Mutational analysis of a minibinder against nicotinate-nucleotide adenylyltransferase

The target is nicotinate-nucleotide adenylyltransferase from the Terrabacteria group.

Target sequence: MEVVYGGCFNPPTIAHQEIISYLANHYDKVILIPTGNDYNKVGLIDYKNRVEMLNIIIKPYNNVVISTIEFEKKFDGTFQSLRELNHPVFACGDDCIDQISTWKEPKILLSENRFLVFSRNHSIDELKKIVNEDELLKSYSDHFEFVNLQLSNISSTNFRNLKSYEQLNEEVAEYIKKNNLYK

Starting binder sequence: GLEKAKEVFENLKEFAEEMKEAGDFSEHKFRKKVYAEFAKLDPGAFEEVRREADLQSLEGIESMLREMGLSDEQVESLLTGTFLSILDSPYFNQ

Structure prediction before any mutation:
Amino acid sequence: MEVVYGGCFNPPTIAHQEIISYLANHYDKVILIPTGNDYNKVGLIDYKNRVEMLNIIIKPYNNVVISTIEFEKKFDGTFQSLRELNHPVFACGDDCIDQISTWKEPKILLSENRFLVFSRNHSIDELKKIVNEDELLKSYSDHFEFVNLQLSNISSTNFRNLKSYEQLNEEVAEYIKKNNLYK
Amino acid sequence: GLEKAKEVFENLKEFAEEMKEAGDFSEHKFRKKVYAEFAKLDPGAFEEVRREADLQSLEGIESMLREMGLSDEQVESLLTGTFLSILDSPYFNQ
């Protein structure tokens, strides 16, 4: 069973590391998909640096790989990326529940794929209720699995605002300082 | 900048008013509307909208959410929290 986990990883944090650890222990293969350079974000550092930082985090695992699919090709929606990857499980934070209806071809995406959602901002019971009541998602409620990992309350945005290096893997923090990133 | 941010916030305020009048407010529906409004923007406009949200443009929306019974923590999560998650989301505006 393969799983895909996308992110900006700008930078990757201890919370990302906790998710990757869980996935690596529960799936035969974990495919990380860092976003490309021209993704819709101000302050996104260069793709090469983000991949280097991810390489630091994934060193302990022999079943975690980084896919360049969203860097090398023009991104044409998650539904297309999942088709190209042969429909691995799609892992995401619970914020994706609020976003899926805005993505390209959301009905195709939902019908063709299965989702692993990390409970972060909502309890699992709340997430199940949201999915079962949403006009679109309710038709695909059996495609969703929820897990609570009790993730650290850490985000890339908080790091970028606070320069809180203690929220990062020590080697990632050293990489950032050495390369003068996020000044 | 101000024109784009003002349009987004007016649309969000109008949507919250519609839910209040219908008696069917849902944090999920509101977050969906936030993501939908930001999905319409060109990449250069995200930071302008985010910056205006930080400065002073949310007061009317915040008051309305509190009138519907939401706590200060829920209001902060729905607005500032959602805007911050958009900046970190790998799936936004696809």
């Amino acid at each position: 069973m393969e799983v895909v986990y996308g992110g900006c990883f700008n930078p990757p944090t201890i919370a990302h590391q906790e998710i990757i650890s869980y996935l690596a222990n529960h799936y035969d293969k974990v495919i990380l998909i860092p976003t490309g350079n021209d993704y819709n974000k101000v302050g996104l550092i260069d793709y090469k640096n983000r991949v280097e930082m991810l390489n630091i985090i994934i060193k302990p695992y022999n079943n975690v790989v980084i896919s360049t699919i969203e860097f090398e090709k023009k991104f044409d929606g998650t539904f297309q990326s999942l088709r190209e990857l042969n429909h691995p499980v799609f892992a995401c934070g619970d914020d994706c529940i609020d976003q899926i209806s805005t993505w390209k071809e959301p009905k195709i995406l939902l019908s063709e794929n299965r989702f692993l959602v990390f409970s972060r901002n909502h309890s699992i019971d709340e997430l199940k209720k949201i999915v079962n009541e949403d006009e679109l998602l309710k038709s695909y409620s059996d495609h969703f699995e929820f897990v609570n990992l009790q993730l650290s309350n850490i985000s890339s945005t908080n790091f970028r605002n606070l320069k809180s290096y203690e929220q990062l893997n020590e080697e990632v923090a050293e990489y950032i300082k050495k390369n003068n990133l996020y000044k | 900048g101000l024109e784009k941010a003002k349009e987004v916030f007016e649309n969000l305020k109008e949507f919250a008013e519609e839910m209040k009048e219908a008696g069917d407010f849902s944090e999920h529906k509101f977050r969906k509307k936030v993501y939908a409004e930001f999905a319409k923007l060109d990449p250069g406009a995200f930071e302008e909208v985010r910056r205006e949200a930080d400065l002073q443009s949310l007061e009317g929306i915040e008051s309305m959410l509190r009138e519907m019974g939401l706590s200060d923590e829920q209001v902060e999560s729905l607005l500032t929290g959602t805007f911050l998650s958009i900046l970190d989301s790998p799936y936004f505006n696809q």

All structures here are computer models, and every effect on binding is predicted from them rather than measured.

The first mutant, S85N with F92L, is predicted to improve binding. In the binder's C-terminal loop, F92 only grazes target Y39, N40 and Q99, whereas L92 makes a backbone hydrogen bond to Y39. Neighbouring binder Y91 leaves target G6 and gains packing against C92 and C96, and binder R31 forms a salt bridge with target D98. Position 85, in helix 5, has no steady contact either way. The smaller leucine may let the loop settle better, although neither mutation is tested alone. This mutant becomes the incumbent, the best design so far and the basis for further mutations.

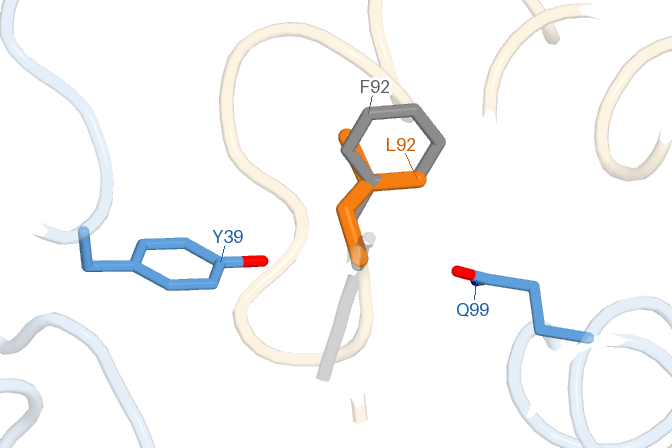
F92L near target Y39 and Q99, with the old side chain in gray, the new one in orange and target residues in blue. Only one of the repeated predictions is pictured each time, with dashes for its possible hydrogen bonds; only those that persist from model to model count as bonds in the text.

K29E, in helix 2, outperforms the incumbent in silico. The lysine has no stable partner, and the glutamate lies close to target D134. Like charges should repel, so the contacts do not explain the gain. E29 is carried forward.

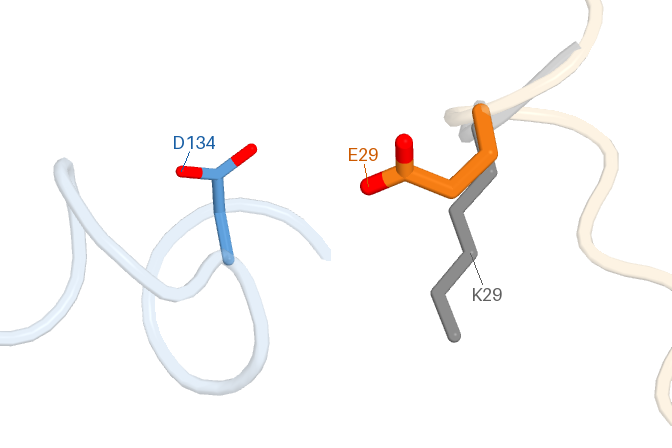
K29E beside target D134.

L84Q, in helix 5, is predicted to be harmless, with no clear benefit. The leucine makes no lasting contact, and the glutamine only brushes target T157 and N158, consistent with a peripheral site that tolerates a polar side chain. The incumbent stays.

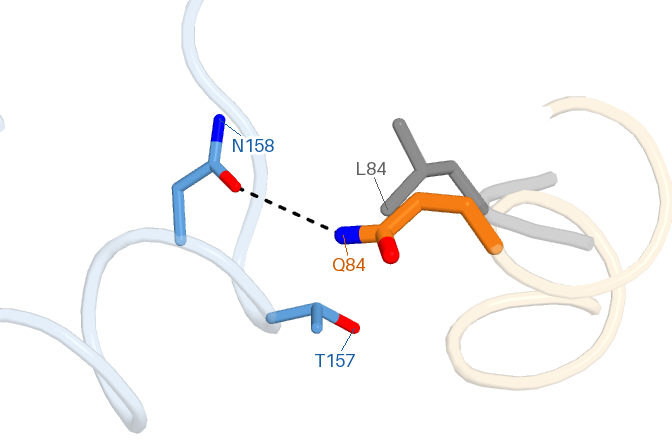
L84Q with target T157 and N158.

Combining P43K, I61V, L84Q and Q94N is predicted to strengthen binding. In helix 3, P43 packs on target N40, while the longer lysine also reaches K41. At the C-terminus, N94 retains the glutamine's packing on target F75 and W103 and its hydrogen bond to T78, but its backbone pairs with K104 instead of T78. V61, in helix 4, has no steady contact, like the isoleucine before it, and Q84 again touches only lightly.

Elsewhere, binder A39 gains a backbone hydrogen bond to target K41, L92 packs on the same lysine, and N93 packs on target Y39. A fuller hold on this target loop may account for the gain, but no single mutation can be credited. All four enter the incumbent.

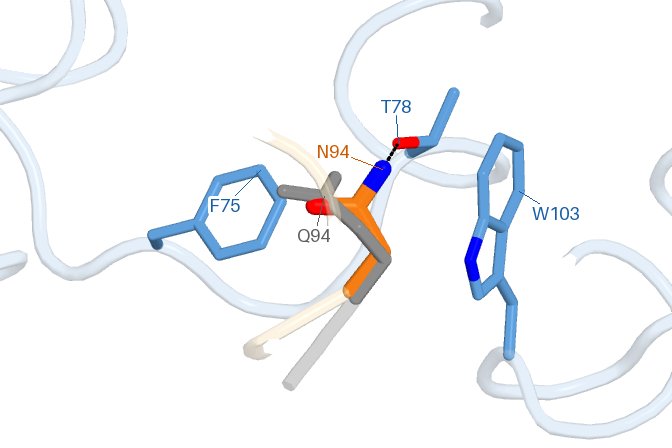
Q94N with target F75, T78 and W103.

The mutant carrying H28N, R31S, L87D and D88Y is far less likely to bind, by the model. It cannot be placed reliably on the target, so only the original contacts can be described. In helix 2, H28 packs on target I97 and I130 and hydrogen bonds to D98 and D134, while R31 pairs with D98. In helix 5, L87 rests on target T157, and D88 hydrogen bonds to T157 and forms a salt bridge with R160. Removing charge partners from two separate patches at once probably explains the failure, and the mutant is discarded.

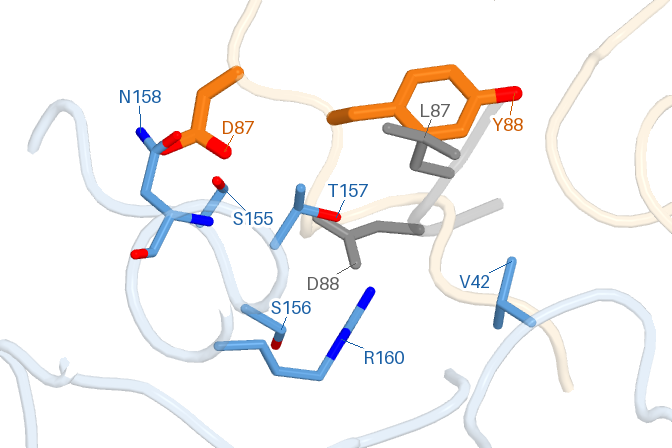
D88Y and L87D laid onto the earlier design's pose, with target V42, S155, S156, T157, N158 and R160.

Y35A, in helix 2, is predicted to impair binding. The tyrosine ring lies across target D98 and Q99, whereas alanine reaches only Q99. Binder F46 also loses its packing on target K41 and V42, although E47 picks up V42. The large ring appears to fill space that a methyl group cannot, and Y35 is retained.

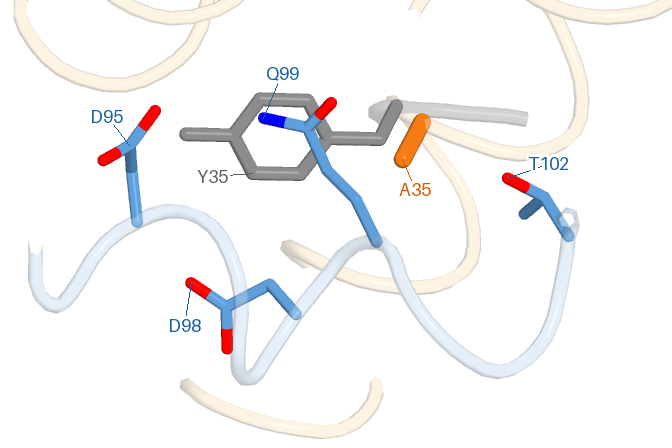
Y35A with target D95, D98, Q99 and T102.

Together, F46L, L87Y, P90S and Y91F underperform by a wide margin in silico. In the incumbent's C-terminal loop, P90 packs against target G6 and G7, and Y91 packs among target F90, C96, Q99 and W103, with a backbone hydrogen bond to Y39. In the mutant the pose shifts, S90 has no steady contact, and F91 merely skims target G6 and F90. L46 loses the phenylalanine's hold on target K41 and V42, and Y87 leaves T157 for a faint contact with W103. Proline's rigidity and the tyrosine hydroxyl may help seat the loop, but their effects are not separated here. The mutant is rejected.

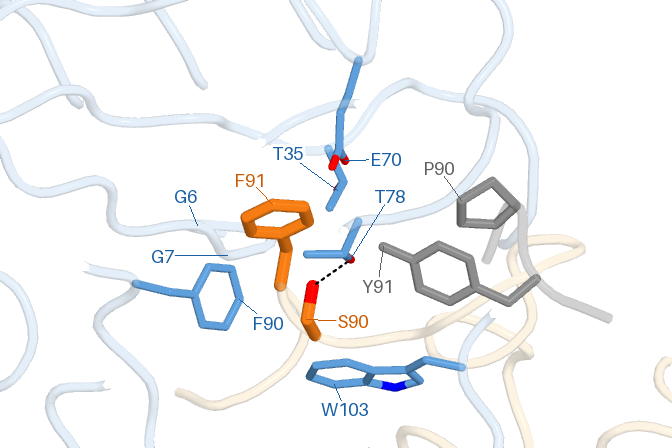
Y91F and P90S, with the old binder laid onto the new pose, near target G6, G7, T35, E70, T78, F90 and W103.

On its own, F46L is predicted to weaken binding, though less severely. From helix 3, the phenylalanine packs on target K41 and V42, while leucine makes only glancing contact with N40 and V42. The binder gains backbone hydrogen bonds to target N40 but loses those from A39 to target K41 and from S89 to target Y39. A broad ring seems better suited to covering the lysine's aliphatic stem and the adjacent valine, so F46 stays.

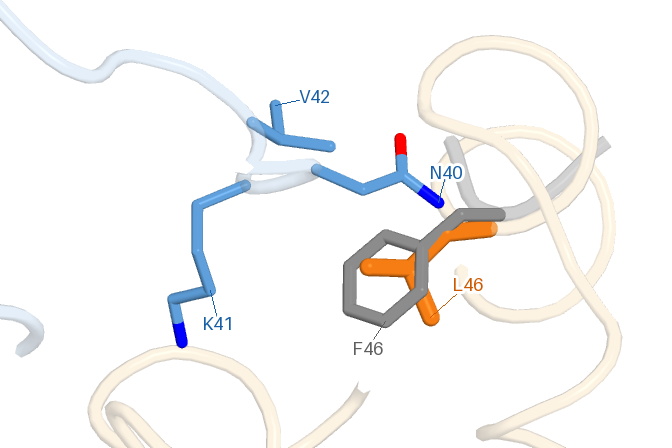
F46L with target N40, K41 and V42.

R50F with E73A leaves predicted binding about the same. R50, in helix 3, has no steady partner, whereas F50 packs on target V42. Position 73, in helix 5, makes no regular contact with either side chain. New backbone hydrogen bonds to target N40 and N161 come with the loss of others, including those from binder A39 to target K41 and binder S89 to target Q99. These gains and losses may cancel, and the incumbent is unchanged.

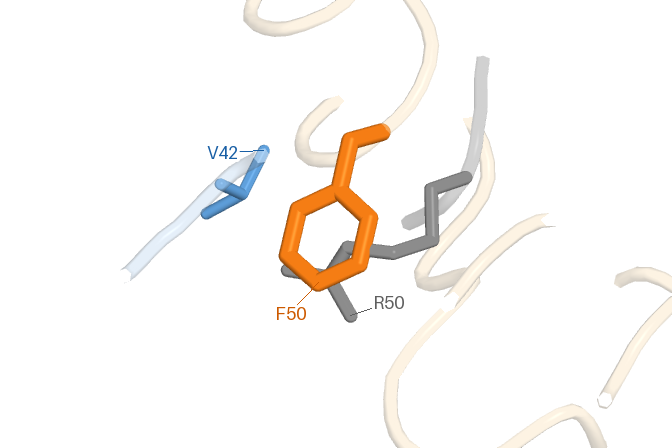
R50F beside target V42.

The helix 1 pair E7Q and F9L is predicted to be harmful. Neither position has a steady target contact before or after, yet binder A39 and F46 lose contacts with target K41, and binder N85 leaves target D95. An indirect effect on the packing of the binder's helices is possible, but the contacts offer no direct explanation. Neither mutation is kept.

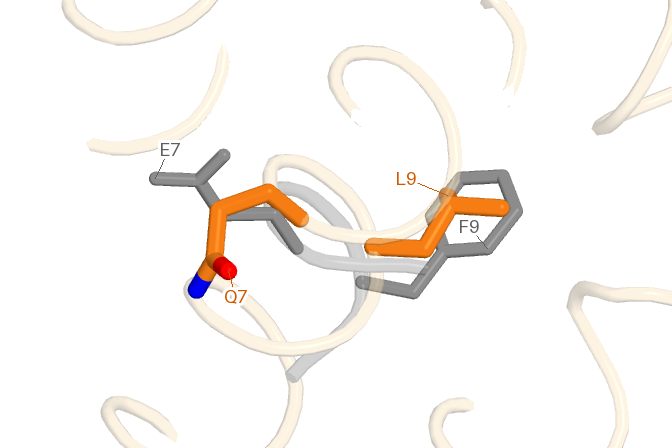
E7Q and F9L, with no target residue close enough to be drawn.

F38Y, in helix 2, makes the design less likely to bind, by the model. The phenylalanine just reaches target K41; the tyrosine has no persistent contact, and the backbone hydrogen bond from neighbouring A39 to that lysine disappears. The preceding neutral mutant also lacks this bond, so its loss is an incomplete explanation. The added hydroxyl may fit poorly within the binder, and F38 remains.

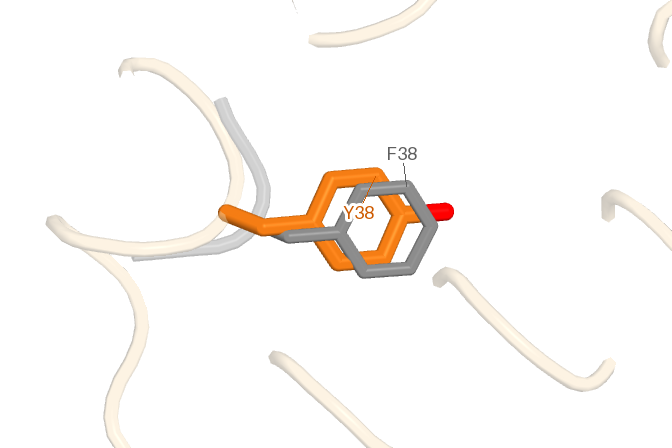
F38Y, with no target residue near enough to be shown.

Q84R with P90M underperforms the incumbent in silico. R84 packs on target S155, replacing the glutamine's light touch on T157 and N158. M90 retains the proline's contacts with target G6 and G7 and extends to T35. However, binder S89 and Y91 lose their backbone hydrogen bonds to target Y39, and Y91 no longer packs on target C96. Proline restricts backbone rotation, so the loop shape it imposes may be worth more than methionine's reach, although R84 could also contribute. The pair is dropped.

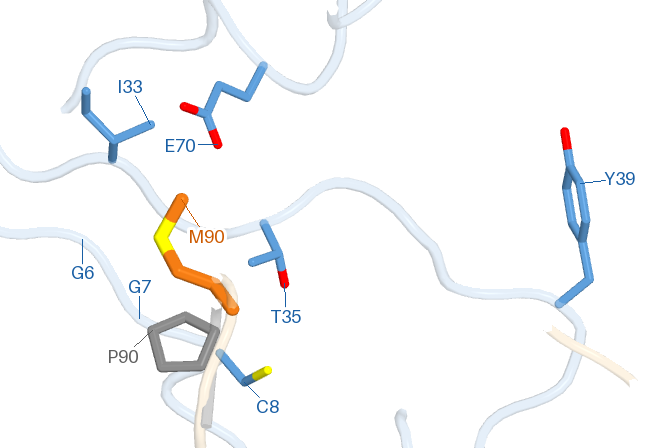
P90M with target G6, G7, C8, I33, T35, Y39 and E70.

The combination of D88Y, P90W, Y91F and N94W is predicted to impair binding severely. The pose shifts, and neutral Y88 only skims target C8, T157 and R160, without the aspartate's hydrogen bonds or salt bridge. W90 leaves target G6 and G7 for a faint contact with W103, and F91 holds none of the tyrosine's contacts. W94 grazes target F75, T78 and K104, losing the asparagine's hydrogen bonds. The added bulk and the loss of polar groups probably prevent this segment from seating, and the incumbent stands.

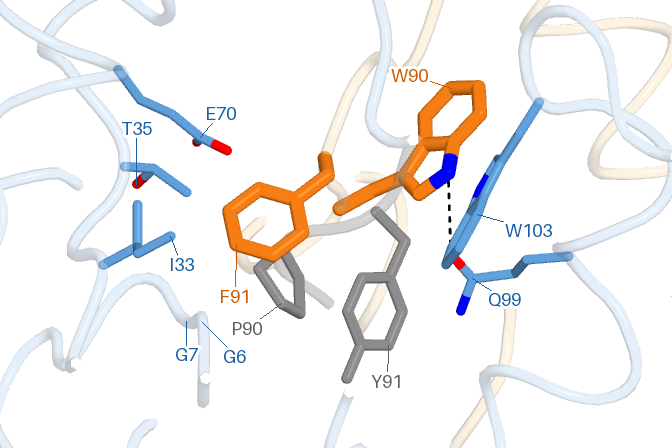
Y91F and P90W with target G6, G7, I33, T35, E70, Q99 and W103.

F46K with N94Q is predicted to weaken binding. K46 loses the phenylalanine's packing on target K41 and V42, and the salt bridge from binder R31 to target D98 also disappears. Q94 still packs on target F75 and W103 and hydrogen bonds to T78, though the backbone pairing with K104 is gone. Since leucine at 46 is also unfavorable, losing the ring is a plausible cause, but the longer amide at 94 may share responsibility. Neither is adopted.

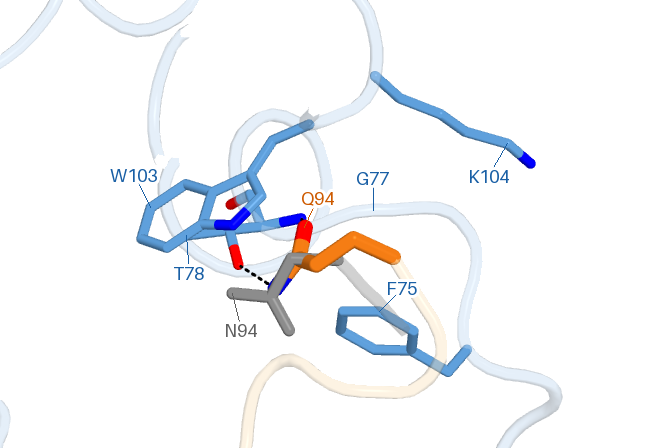
N94Q with target F75, G77, T78, W103 and K104.

H28R alone is predicted to be very harmful. The histidine packs among target I97, D98, I130 and D134 and hydrogen bonds to both aspartates. Arginine forms salt bridges with them, hydrogen bonds to the I97 backbone and still packs on I130, while binder L87 loses its contact with target T157. These apparently favorable new interactions do not explain so large a loss. One inference is that the site needs the shape of a compact, flat ring more than a positive charge. H28 is retained.

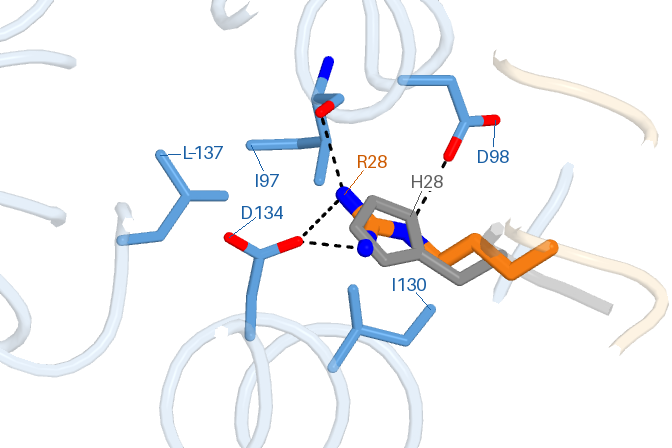
H28R with target I97, D98, I130, D134 and L137.

The mutant with Y35V, K43H, N85Y and L87N is much less likely to bind, by the model. V35 packs on target Q99 and T102 but, like alanine, misses D98. H43 trades the lysine's packing on target N40 and K41 for packing and a hydrogen bond at Y39. Y85 rests on target D95 as the asparagine does, while N87 only brushes T157 and R160 in place of leucine's packing on T157. Binder A39 and F46 also lose contacts with target K41. Several losses probably add together, and the mutant is not carried forward.

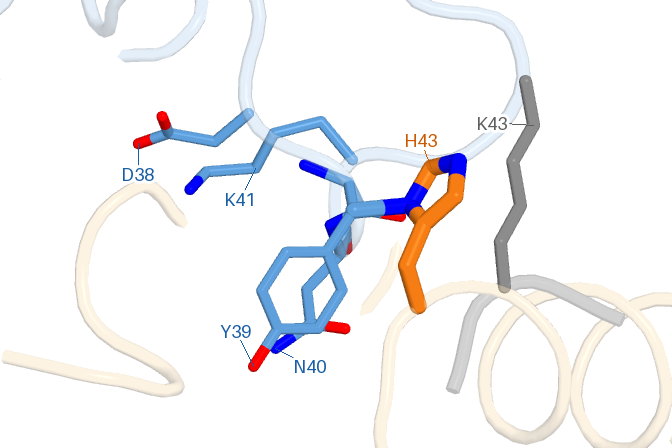
K43H with target D38, Y39, N40 and K41.

The best design overall is therefore the fourth mutant, which carries K29E, P43K, I61V, L84Q, S85N, F92L and Q94N. Its interface is modelled with confidence, and it is predicted to bind far better than the starting design.

Final binder sequence: GLEKAKEVFENLKEFAEEMKEAGDFSEHEFRKKVYAEFAKLDKGAFEEVRREADLQSLEGVESMLREMGLSDEQVESLLTGTFQNILDSPYLNN

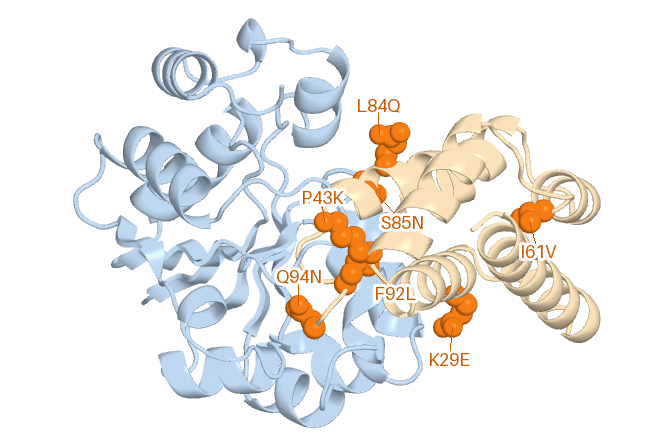
The final complex, with the target in pale blue, the binder in pale orange and side chains that differ from the start as orange spheres.

Against this target, the predictions favor a binder whose helix 2 presents histidine at 28 between target D98 and D134, basic residues at 31 and 32 to pair with those aspartates, and a large ring at 35 over D98 and Q99. They favor phenylalanine at 46 against target K41 and V42, and at 38 nearby. The evidence for the C-terminal segment comes from combined mutations. It supports leucine at 87 on target T157, aspartate at 88 facing R160, proline at 90 against G6 and G7, tyrosine at 91 beside W103, leucine at 92 along Y39, and a small amide at 94 that can hydrogen bond to T78.

Glutamate at 29 is favored without a clear structural reason, and positions 50, 73 and 84 appear to tolerate some change. The predictions argue against arginine at 28, smaller side chains at 35 or 46, and bulky replacements at 88, 90 and 94. They also caution against assuming that an extra contact will help, or that a mutation away from the interface will be harmless.